The target is the XRE-family HTH domain of a DNA-binding transcriptional regulator from Flavobacteriales.

Target sequence: MKKVKIEIEVYFISVQIFERRKKLGLTQLELANKLNISRASISNIEKGRHDISLEMLEKLCNLFKCSSTDLLGF

Starting antibody Fv, with heavy (HC) and light (LC) chains each numbered sequentially: VH: EVQLVESGGGLVQPDGSLRLSCAVSGYSTYYINYYNWIRQTPGKGLEWVASVNDEGNADYNPSVKGRITISRDGSKNTFYLQMNSLRAEDTAVYYCAKEVPVGYPYDIAVWGQGTLVTVSS VL: DIQLTQSPSSLSASVGDRVTITCRASKSVTSSHKKYLNWYQQKPGRAPKLLIYAASRLLSGVPSRFSGSGSGTHFTLTISSLQPEDFATYYCQQGYDDLITFGQGTKVEIK

Here is the predicted structure of the unmutated complex.
């Protein structure tokens, strides 16, 4: 069983969010509005500068209609 | 190889306007590109001014918001800093710089040579 | 906004000396496993040059005498054996929040 500290490759998550946003034809601002966060937060997430919370992960999975495995890579 | 070359610096009067340009060679299509203007003065040191990405999304330092616009030519490897209502405190060397995914996160790793902007009466 | 304060503001050192520069952030710039603290070197009349990213990772081509460490709000840059080409001003930089900020710089001078 994995512990509290998960070594998730930030590059992978950032790429998955970027690619799925683009596939839906959403700008960073449009995605930010759907998630009720700032556009700058989306930019930082896609640059790998911010981790995502479990709450944000759930919102992204619902929005992208994908599983957490699709975003996390495990 | 990515190279950045600034142009458009010079002397300008207070409340005047100036447009800086940054020519980018070695543009990449493998990741979203982020371009920045960073300025340097003896008093404030290095100060991030603005950022723009390939989608035209821009972010600004609050200290310059409303007076400065960063933009990008979508079909050309050039981006711009339009500066209006210039003040003495805007006197600085202005660098253009590129963020790249050095090993994630993105980091500012490629810098131009700098162009001097002097605001004087 | 996250303010970065470097210490000392300047120092004088001889070739071969071990030099340590500190950077203190007003808020943590570390997430669960990532450190959003970079170090730059700047020589007079030149643009800053990235040396270290993620607090401790050397950029390709940077000499191994440079090292970085720290987490949270406290970070250090160390030059284990100062060389003539290392006399420069060093800046820390954070990219944790929306507003990118730099430390005020530490000038390393030869004596």
């Amino acid at each position: 069983m994995k512990k509290v500290k998960i070594e998730i490759e930030v590059y992978f998550i950032s790429v998955q969010i970027f690619e799925r946003r683009k596939k839906l034809g959403l700008t960073q601002l449009e995605l930010a509005n759907k998630l009720n966060i700032s556009r700058a937060s989306i930019s930082n997430i896609e640059k790998g500068r911010h981790d995502i919370s479990l709450e944000m992960l759930e919102k992204l999975c619902n929005l992208f209609k994908c599983s957490s495995t699709d975003l996390l890579g495990f | 190889e990515v190279q950045l070359v600034e142009s458009g610096g010079g002397l300008v009067q207070p409340d005047g306007s100036l447009r800086l340009s940054c020519a980018v060679s070695g543009y990449s299509t493998y990741y979203i590109n982020y371009y920045n203007w960073i300025r340097q003065t003896p008093g404030k040191g290095l100060e991030w001014v603005a950022s723009v990405n390939d989608e035209g999304n821009a972010d600004y330092n609050p200290s310059v918001k409303g007076r400065i616009t960063i933009s990008r030519d979508g079909s050309k490897n050039t981006f711009y800093l339009q500066m209006n209502s210039l003040r003495a405190e805007d006197t600085a060397v202005y660098y253009c710089a590129k963020e790249v995914p050095v090993g994630y996160p993105y980091d500012i790793a490629v810098w131009g040579q700098g162009t001097l902007v002097t605001v004087s009466s | 906004d996250i303010q970065l304060t470097q210490s000392p503001s300047s120092l004088s050192a001889s070739v071969g000396d071990r030099v340590t520069i500190t950077c203190r952030a007003s808020k943590s710039v570390t997430s669960s496993h990532k450190k959003y603290l970079n170090w730059y070197q700047q020589k007079p009349g030149r643009a800053p040059k990235l040396l270290i990213y993620a607090a401790s990772r050397l950029l390709s081509g940077v000499p191994s005498r440079f090292s970085g460490s720290g987490s949270g709000t406290h970070f250090t840059l160390t030059i284990s054996s100062l060389q003539p080409e290392d006399f420069a001003t060093y800046y820390c930089q954070q990219g944790y929040d929306d507003l990118i900020t730099f430390g005020q710089g530490t000038k390393v001078e030869i004596k």

Every structure described here, and every gain, loss or lack of change, is a computational estimate rather than a measurement.

## Round 1: HC 32 and LC 98

With HC Ile32 to Arg and LC Asp98 to Val, predicted affinity increases, giving a new baseline. Arg32 keeps isoleucine's packing against target Phe18, adds target Val15, and hydrogen-bonds to target Ser14 and the Glu46 backbone. Val98 still rests on target Ala40 but cannot make aspartate's hydrogen bond to target Asn44. Arginine's reach plausibly helps, although the pose also shifts and neither substitution is tested alone.

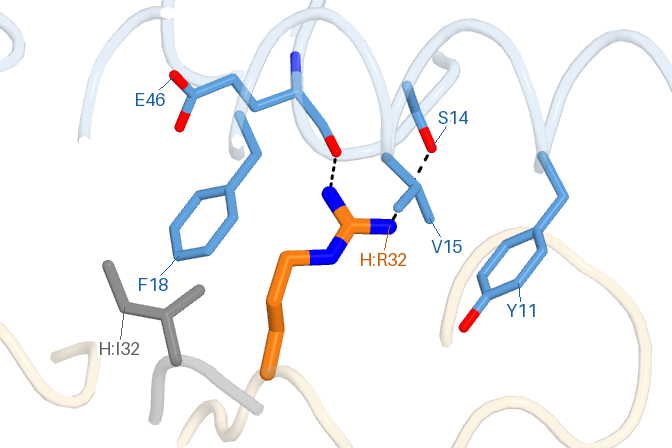
HC Ile32 (gray) to Arg (orange), with target Tyr11, Ser14, Val15, Phe18 and Glu46 in blue. Dashes in these pictures mark polar contacts in a single prediction; the text goes by what most predictions agree on, which may be fewer bonds.

## Round 2: Position 32 in both chains

HC Arg32 to Leu with LC Ser32 to Lys ranks lower, so the baseline stands. Leucine retains only the contact with target Phe18, while lysine merely grazes target Asp51, to which serine was hydrogen-bonded. Losing polar contacts at both sites probably accounts for the drop.

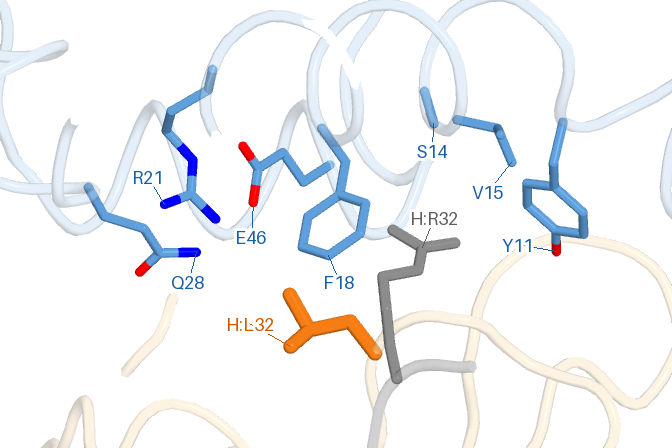
HC Arg32 to Leu, amid target Tyr11, Ser14, Val15, Phe18, Arg21, Gln28 and Glu46.

## Round 3: HC 59

HC Asp59 to Ser comes out far behind in the prediction and is discarded. Aspartate forms a salt bridge with target Arg39, and with neutral serine the antibody can no longer be placed reliably. This suggests that the charge pair anchors the complex.

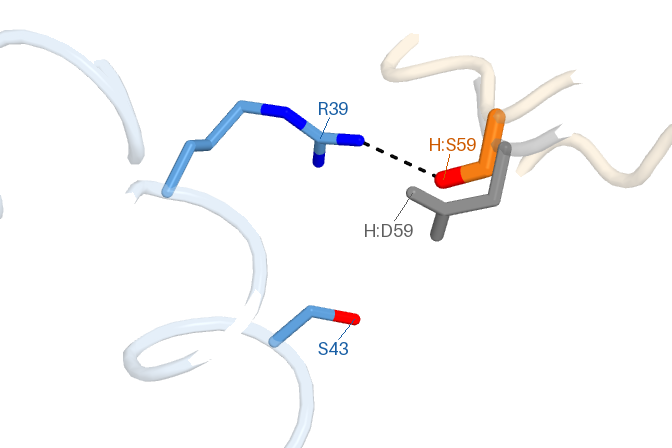
HC Asp59 to Ser, with target Arg39 and Ser43.

## Round 4: LC 95

The predicted effect of LC Gly95 to Glu is positive, and it joins the baseline. Both residues make a backbone hydrogen bond to target Arg49, and a salt bridge from LC Arg57 to target Glu7 disappears, so the contacts do not explain the gain. Negative charge near Arg49 may simply be favorable.

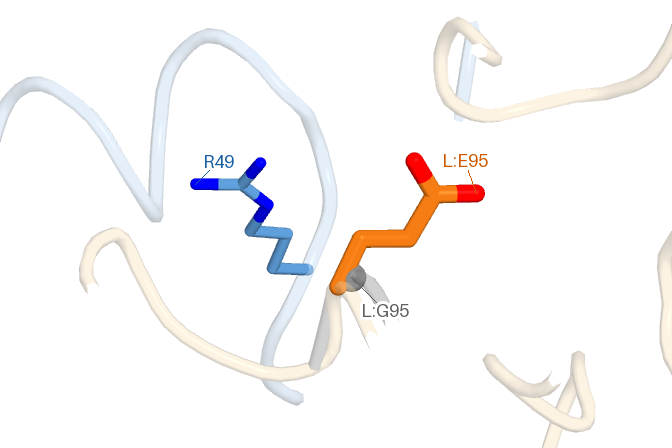
LC Gly95 to Glu, beside target Arg49.

## Round 5: LC 32, 36 and 97

Combining LC Ser32 to Ala, Tyr36 to Thr and Asp97 to Glu decreases predicted affinity, and none is kept. Tyr36 lies against target Arg49 and hydrogen-bonds to the backbone there and at Gly48; the shorter threonine hardly reaches Arg49. Glu97 loses aspartate's hydrogen bond to target Asn44, and Ala32 holds target Asp51 only through a backbone bond. Any of these could contribute.

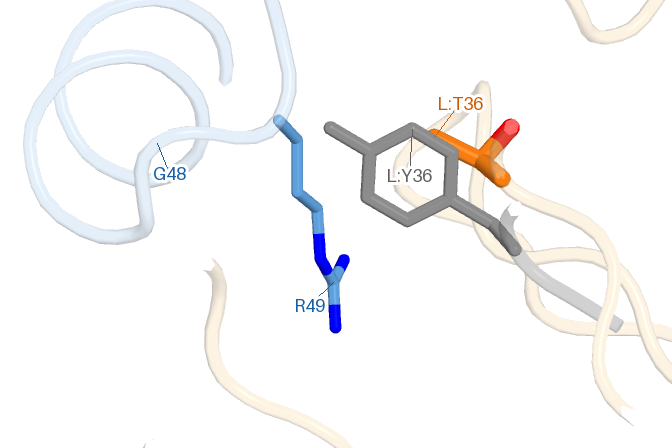
LC Tyr36 to Thr, near target Gly48 and Arg49.

## Round 6: HC 34, LC 31 and LC 97

After HC Tyr34 to Ser, LC Ser31 to Arg and LC Asp97 to Ser, the modelled interface deteriorates sharply, leaving the baseline unchanged. Ser34 replaces packing on target Lys47 with a hydrogen bond, perhaps a poor exchange for a ring against the lysine's hydrocarbon stem. LC 31 swaps a marginal contact with target Arg49 for one with Asp51, and Ser97 lets go of target Asn44.

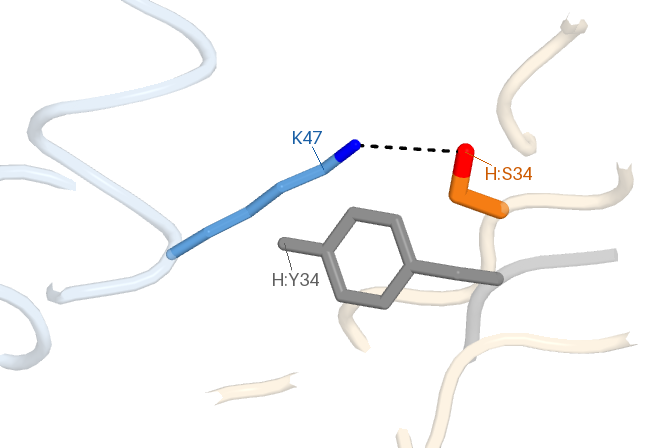
HC Tyr34 to Ser, next to target Lys47.

## Round 7: HC 55, 104 and 105

HC Glu55 to Asp, Tyr104 to Ser and Pro105 to Thr together rank much lower and are dropped. Asp55 preserves the salt bridges to target Arg21 and Lys22, so suspicion falls on CDR-H3. Tyr104 packs against target Val10, Tyr11 and Gly48 and hydrogen-bonds to the target's backbone and Ser14, whereas serine makes only glancing contact. Thr105 also loses proline's packing on target Lys47.

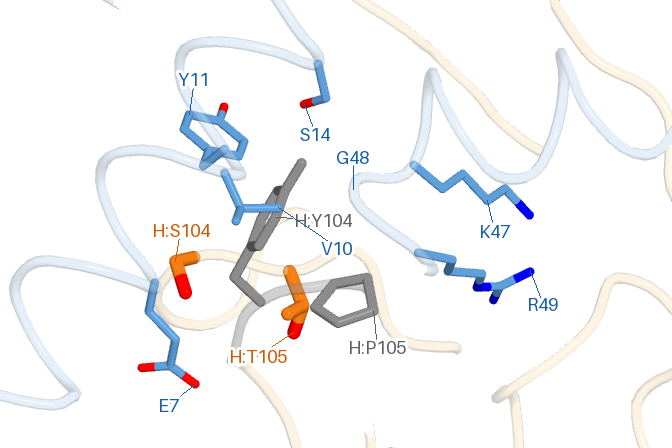
HC Tyr104 to Ser and Pro105 to Thr, with target Glu7, Val10, Tyr11, Ser14, Lys47, Gly48 and Arg49.

## Round 8: HC 30, HC 53 and LC 31

HC Tyr30 to Ser, HC Asn53 to Asp and LC Ser31 to Asp come out ahead in the prediction, and all are carried forward. Before and after, HC 30 has no stable target contact and HC 53 only brushes target Gln28. LC Asp31, however, gains a hydrogen bond to the target's His50 backbone. Meanwhile HC Arg32 trades its hydrogen bonds for a salt bridge with target Glu46, while approaching the like-charged Arg21. The credit cannot be apportioned.

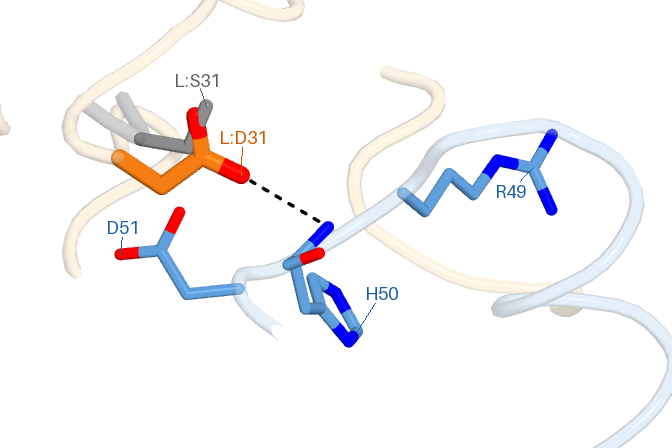
LC Ser31 to Asp, alongside target Arg49, His50 and Asp51.

## Round 9: HC 32 and 55

HC Arg32 to Asp with Glu55 to Trp has a strongly negative predicted effect and is rejected. No dependable pose emerges, so only the old contacts offer clues. Aspartate would put a negative charge where arginine paired with target Glu46, and bulky, neutral tryptophan cannot replace the salt bridges to target Arg21 and Lys22.

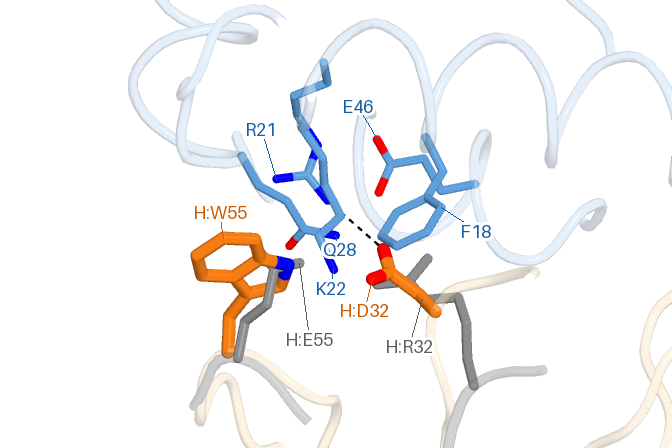
HC Arg32 to Asp and Glu55 to Trp, with target Phe18, Arg21, Lys22, Gln28 and Glu46.

## Round 10: HC 28, HC 58 and LC 57

With HC Ser28 to Asp, HC Ala58 to Thr and LC Arg57 to Ser, the design ranks lower and the baseline holds. Thr58 keeps the backbone hydrogen bond to target Arg39, and the other positions lack persistent contacts either way. The cost may be indirect, since HC Tyr31 loses its hold on target Val15, Phe18 and Glu19.

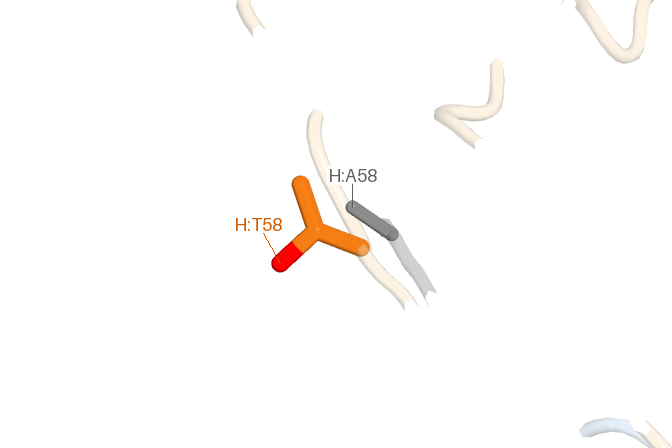
HC Ala58 to Thr, with no target residue near enough to draw.

## Round 11: LC 97

LC Asp97 to Ser, now on its own, decreases predicted affinity and is not retained. A backbone hydrogen bond to target Arg49 fades to a slight touch, and LC Asp31 ends up close to the similarly charged target Asp51. Aspartate may help position this loop beside the arginine.

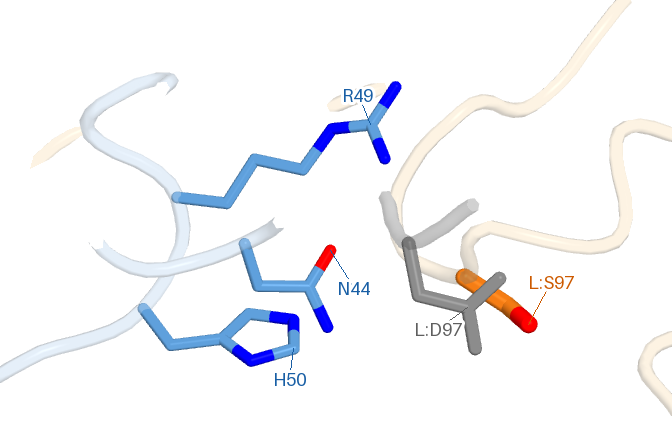
LC Asp97 to Ser, near target Asn44, Arg49 and His50.

## Round 12: HC 34 and 105

HC Tyr34 to Asp with Pro105 to Ile falls far behind in the prediction and is set aside. Asp34 stays against target Lys47 and even adds a salt bridge, while Ile105 packs on target Gly48 instead of Lys47. Hydrogen bonds from HC Ala58 and LC Asp31 are lost. The local contacts hardly explain so large a drop, but together with round 6 it hints that polar contacts cannot replace the Tyr34 ring.

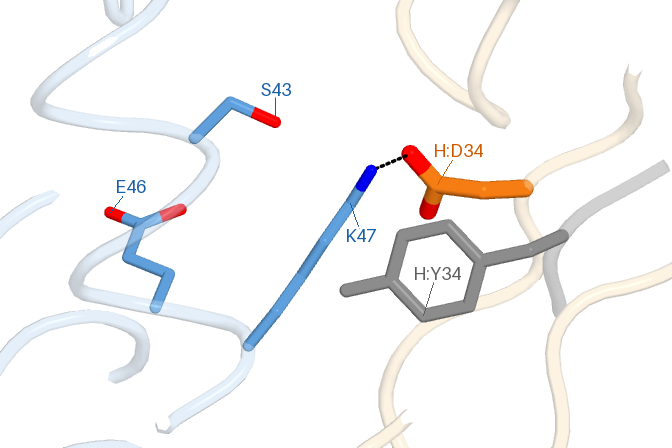
HC Tyr34 to Asp, with target Ser43, Glu46 and Lys47.

## Round 13: HC 105, HC 107 and LC 36

Following HC Pro105 to Met, HC Asp107 to Thr and LC Tyr36 to Leu, the modelled interface improves, and this becomes the baseline. Packing at HC 105 moves from target Lys47 to Gly48, and HC 107 still has no stable contact. Leu36 gives up a hydrogen bond to the target's His50 backbone but, unlike the earlier threonine, stays packed against target Arg49. The pose shifts, and HC Glu99 regains a salt bridge to that arginine, so the benefit may be collective.

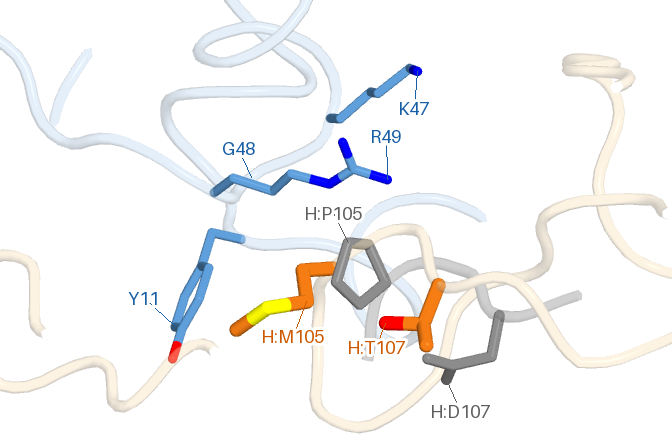
HC Pro105 to Met and Asp107 to Thr, with target Tyr11, Lys47, Gly48 and Arg49.

## Round 14: HC 57, HC 106 and LC 100

HC Asn57 to Leu, HC Tyr106 to Asp and LC Ile100 to Asp rank far lower and are not adopted. Leu57 keeps its packing but cannot hydrogen-bond to target Gln28. Asp106 preserves the backbone bonds to target Lys47 and Arg49 yet loses target Val10, as does HC Pro101. A new salt bridge from Asp100 to target Arg49 apparently fails to compensate.

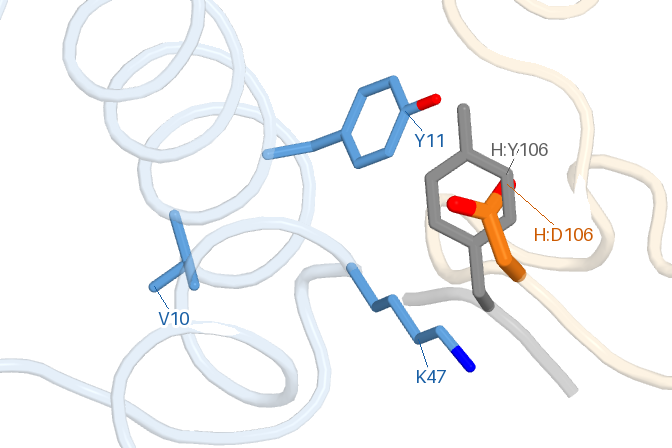
HC Tyr106 to Asp, beside target Val10, Tyr11 and Lys47.

## Round 15: HC 53, HC 59 and LC 98

For HC Asp53 to Lys, HC Asp59 to Pro and LC Val98 to Leu, predicted affinity decreases steeply, and the baseline stays. Pro59 forfeits the salt bridge to target Arg39, Lys53 loses a faint contact with target Gln28, and HC Asn57 disengages from both. Leu98 extends its packing from target Ala40 to Arg39. Given round 3, the missing Asp59 is the likeliest cause.

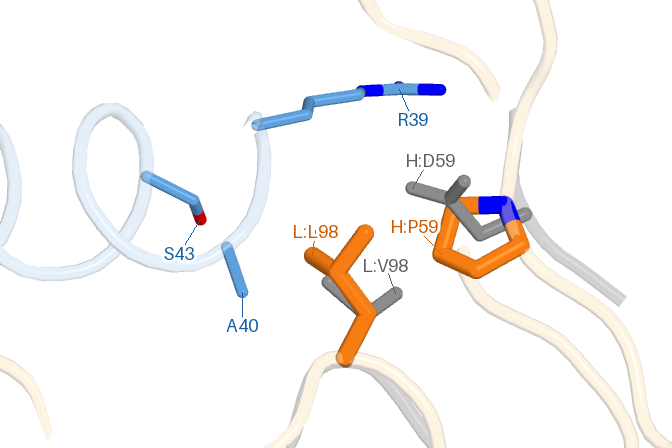
LC Val98 to Leu and HC Asp59 to Pro near target Arg39, Ala40 and Ser43, with the old binder laid onto the new pose.

## The resulting design

The best design overall comes from round 13 and ranks far above the start, with a confidently predicted interface. It carries HC Ser30, Arg32, Asp53, Met105 and Thr107, and LC Asp31, Leu36, Glu95 and Val98.

Final sequence: VH: EVQLVESGGGLVQPDGSLRLSCAVSGYSTSYRNYYNWIRQTPGKGLEWVASVDDEGNADYNPSVKGRITISRDGSKNTFYLQMNSLRAEDTAVYYCAKEVPVGYMYTIAVWGQGTLVTVSS VL: DIQLTQSPSSLSASVGDRVTITCRASKSVTDSHKKLLNWYQQKPGRAPKLLIYAASRLLSGVPSRFSGSGSGTHFTLTISSLQPEDFATYYCQQEYDVLITFGQGTKVEIK

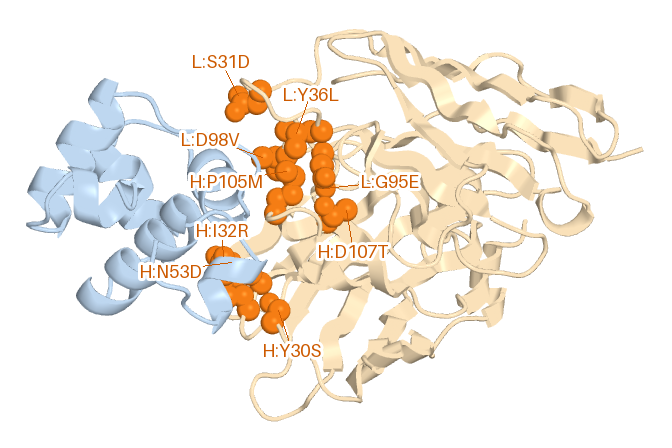
The final complex, with the target pale blue, the binder pale orange and side chains changed from the start as orange spheres.

## What this target wants

The predictions favor acidic side chains facing the target's basic residues. The clearest case is HC Asp59 against target Arg39. HC Glu55 likewise meets target Arg21 and Lys22, HC Glu99 meets target Lys47 and Arg49, and LC Glu95 shares that arginine. Aspartate is also preferred to serine at LC 97.

Around target Val10, Tyr11 and Lys47 through Arg49, the models favor substantial packing side chains: tyrosines at HC 34, 104 and 106, with HC Met105 and LC Leu36 alongside. HC 32 appears to want arginine's long stem and polar tip, while HC Asn57 and LC Ser32 supply hydrogen bonds. These preferences are less certain because they come from combined substitutions.

The predictions argue against removing the charge at HC 59 or trading those HC tyrosines for small polar residues, even when a new salt bridge results.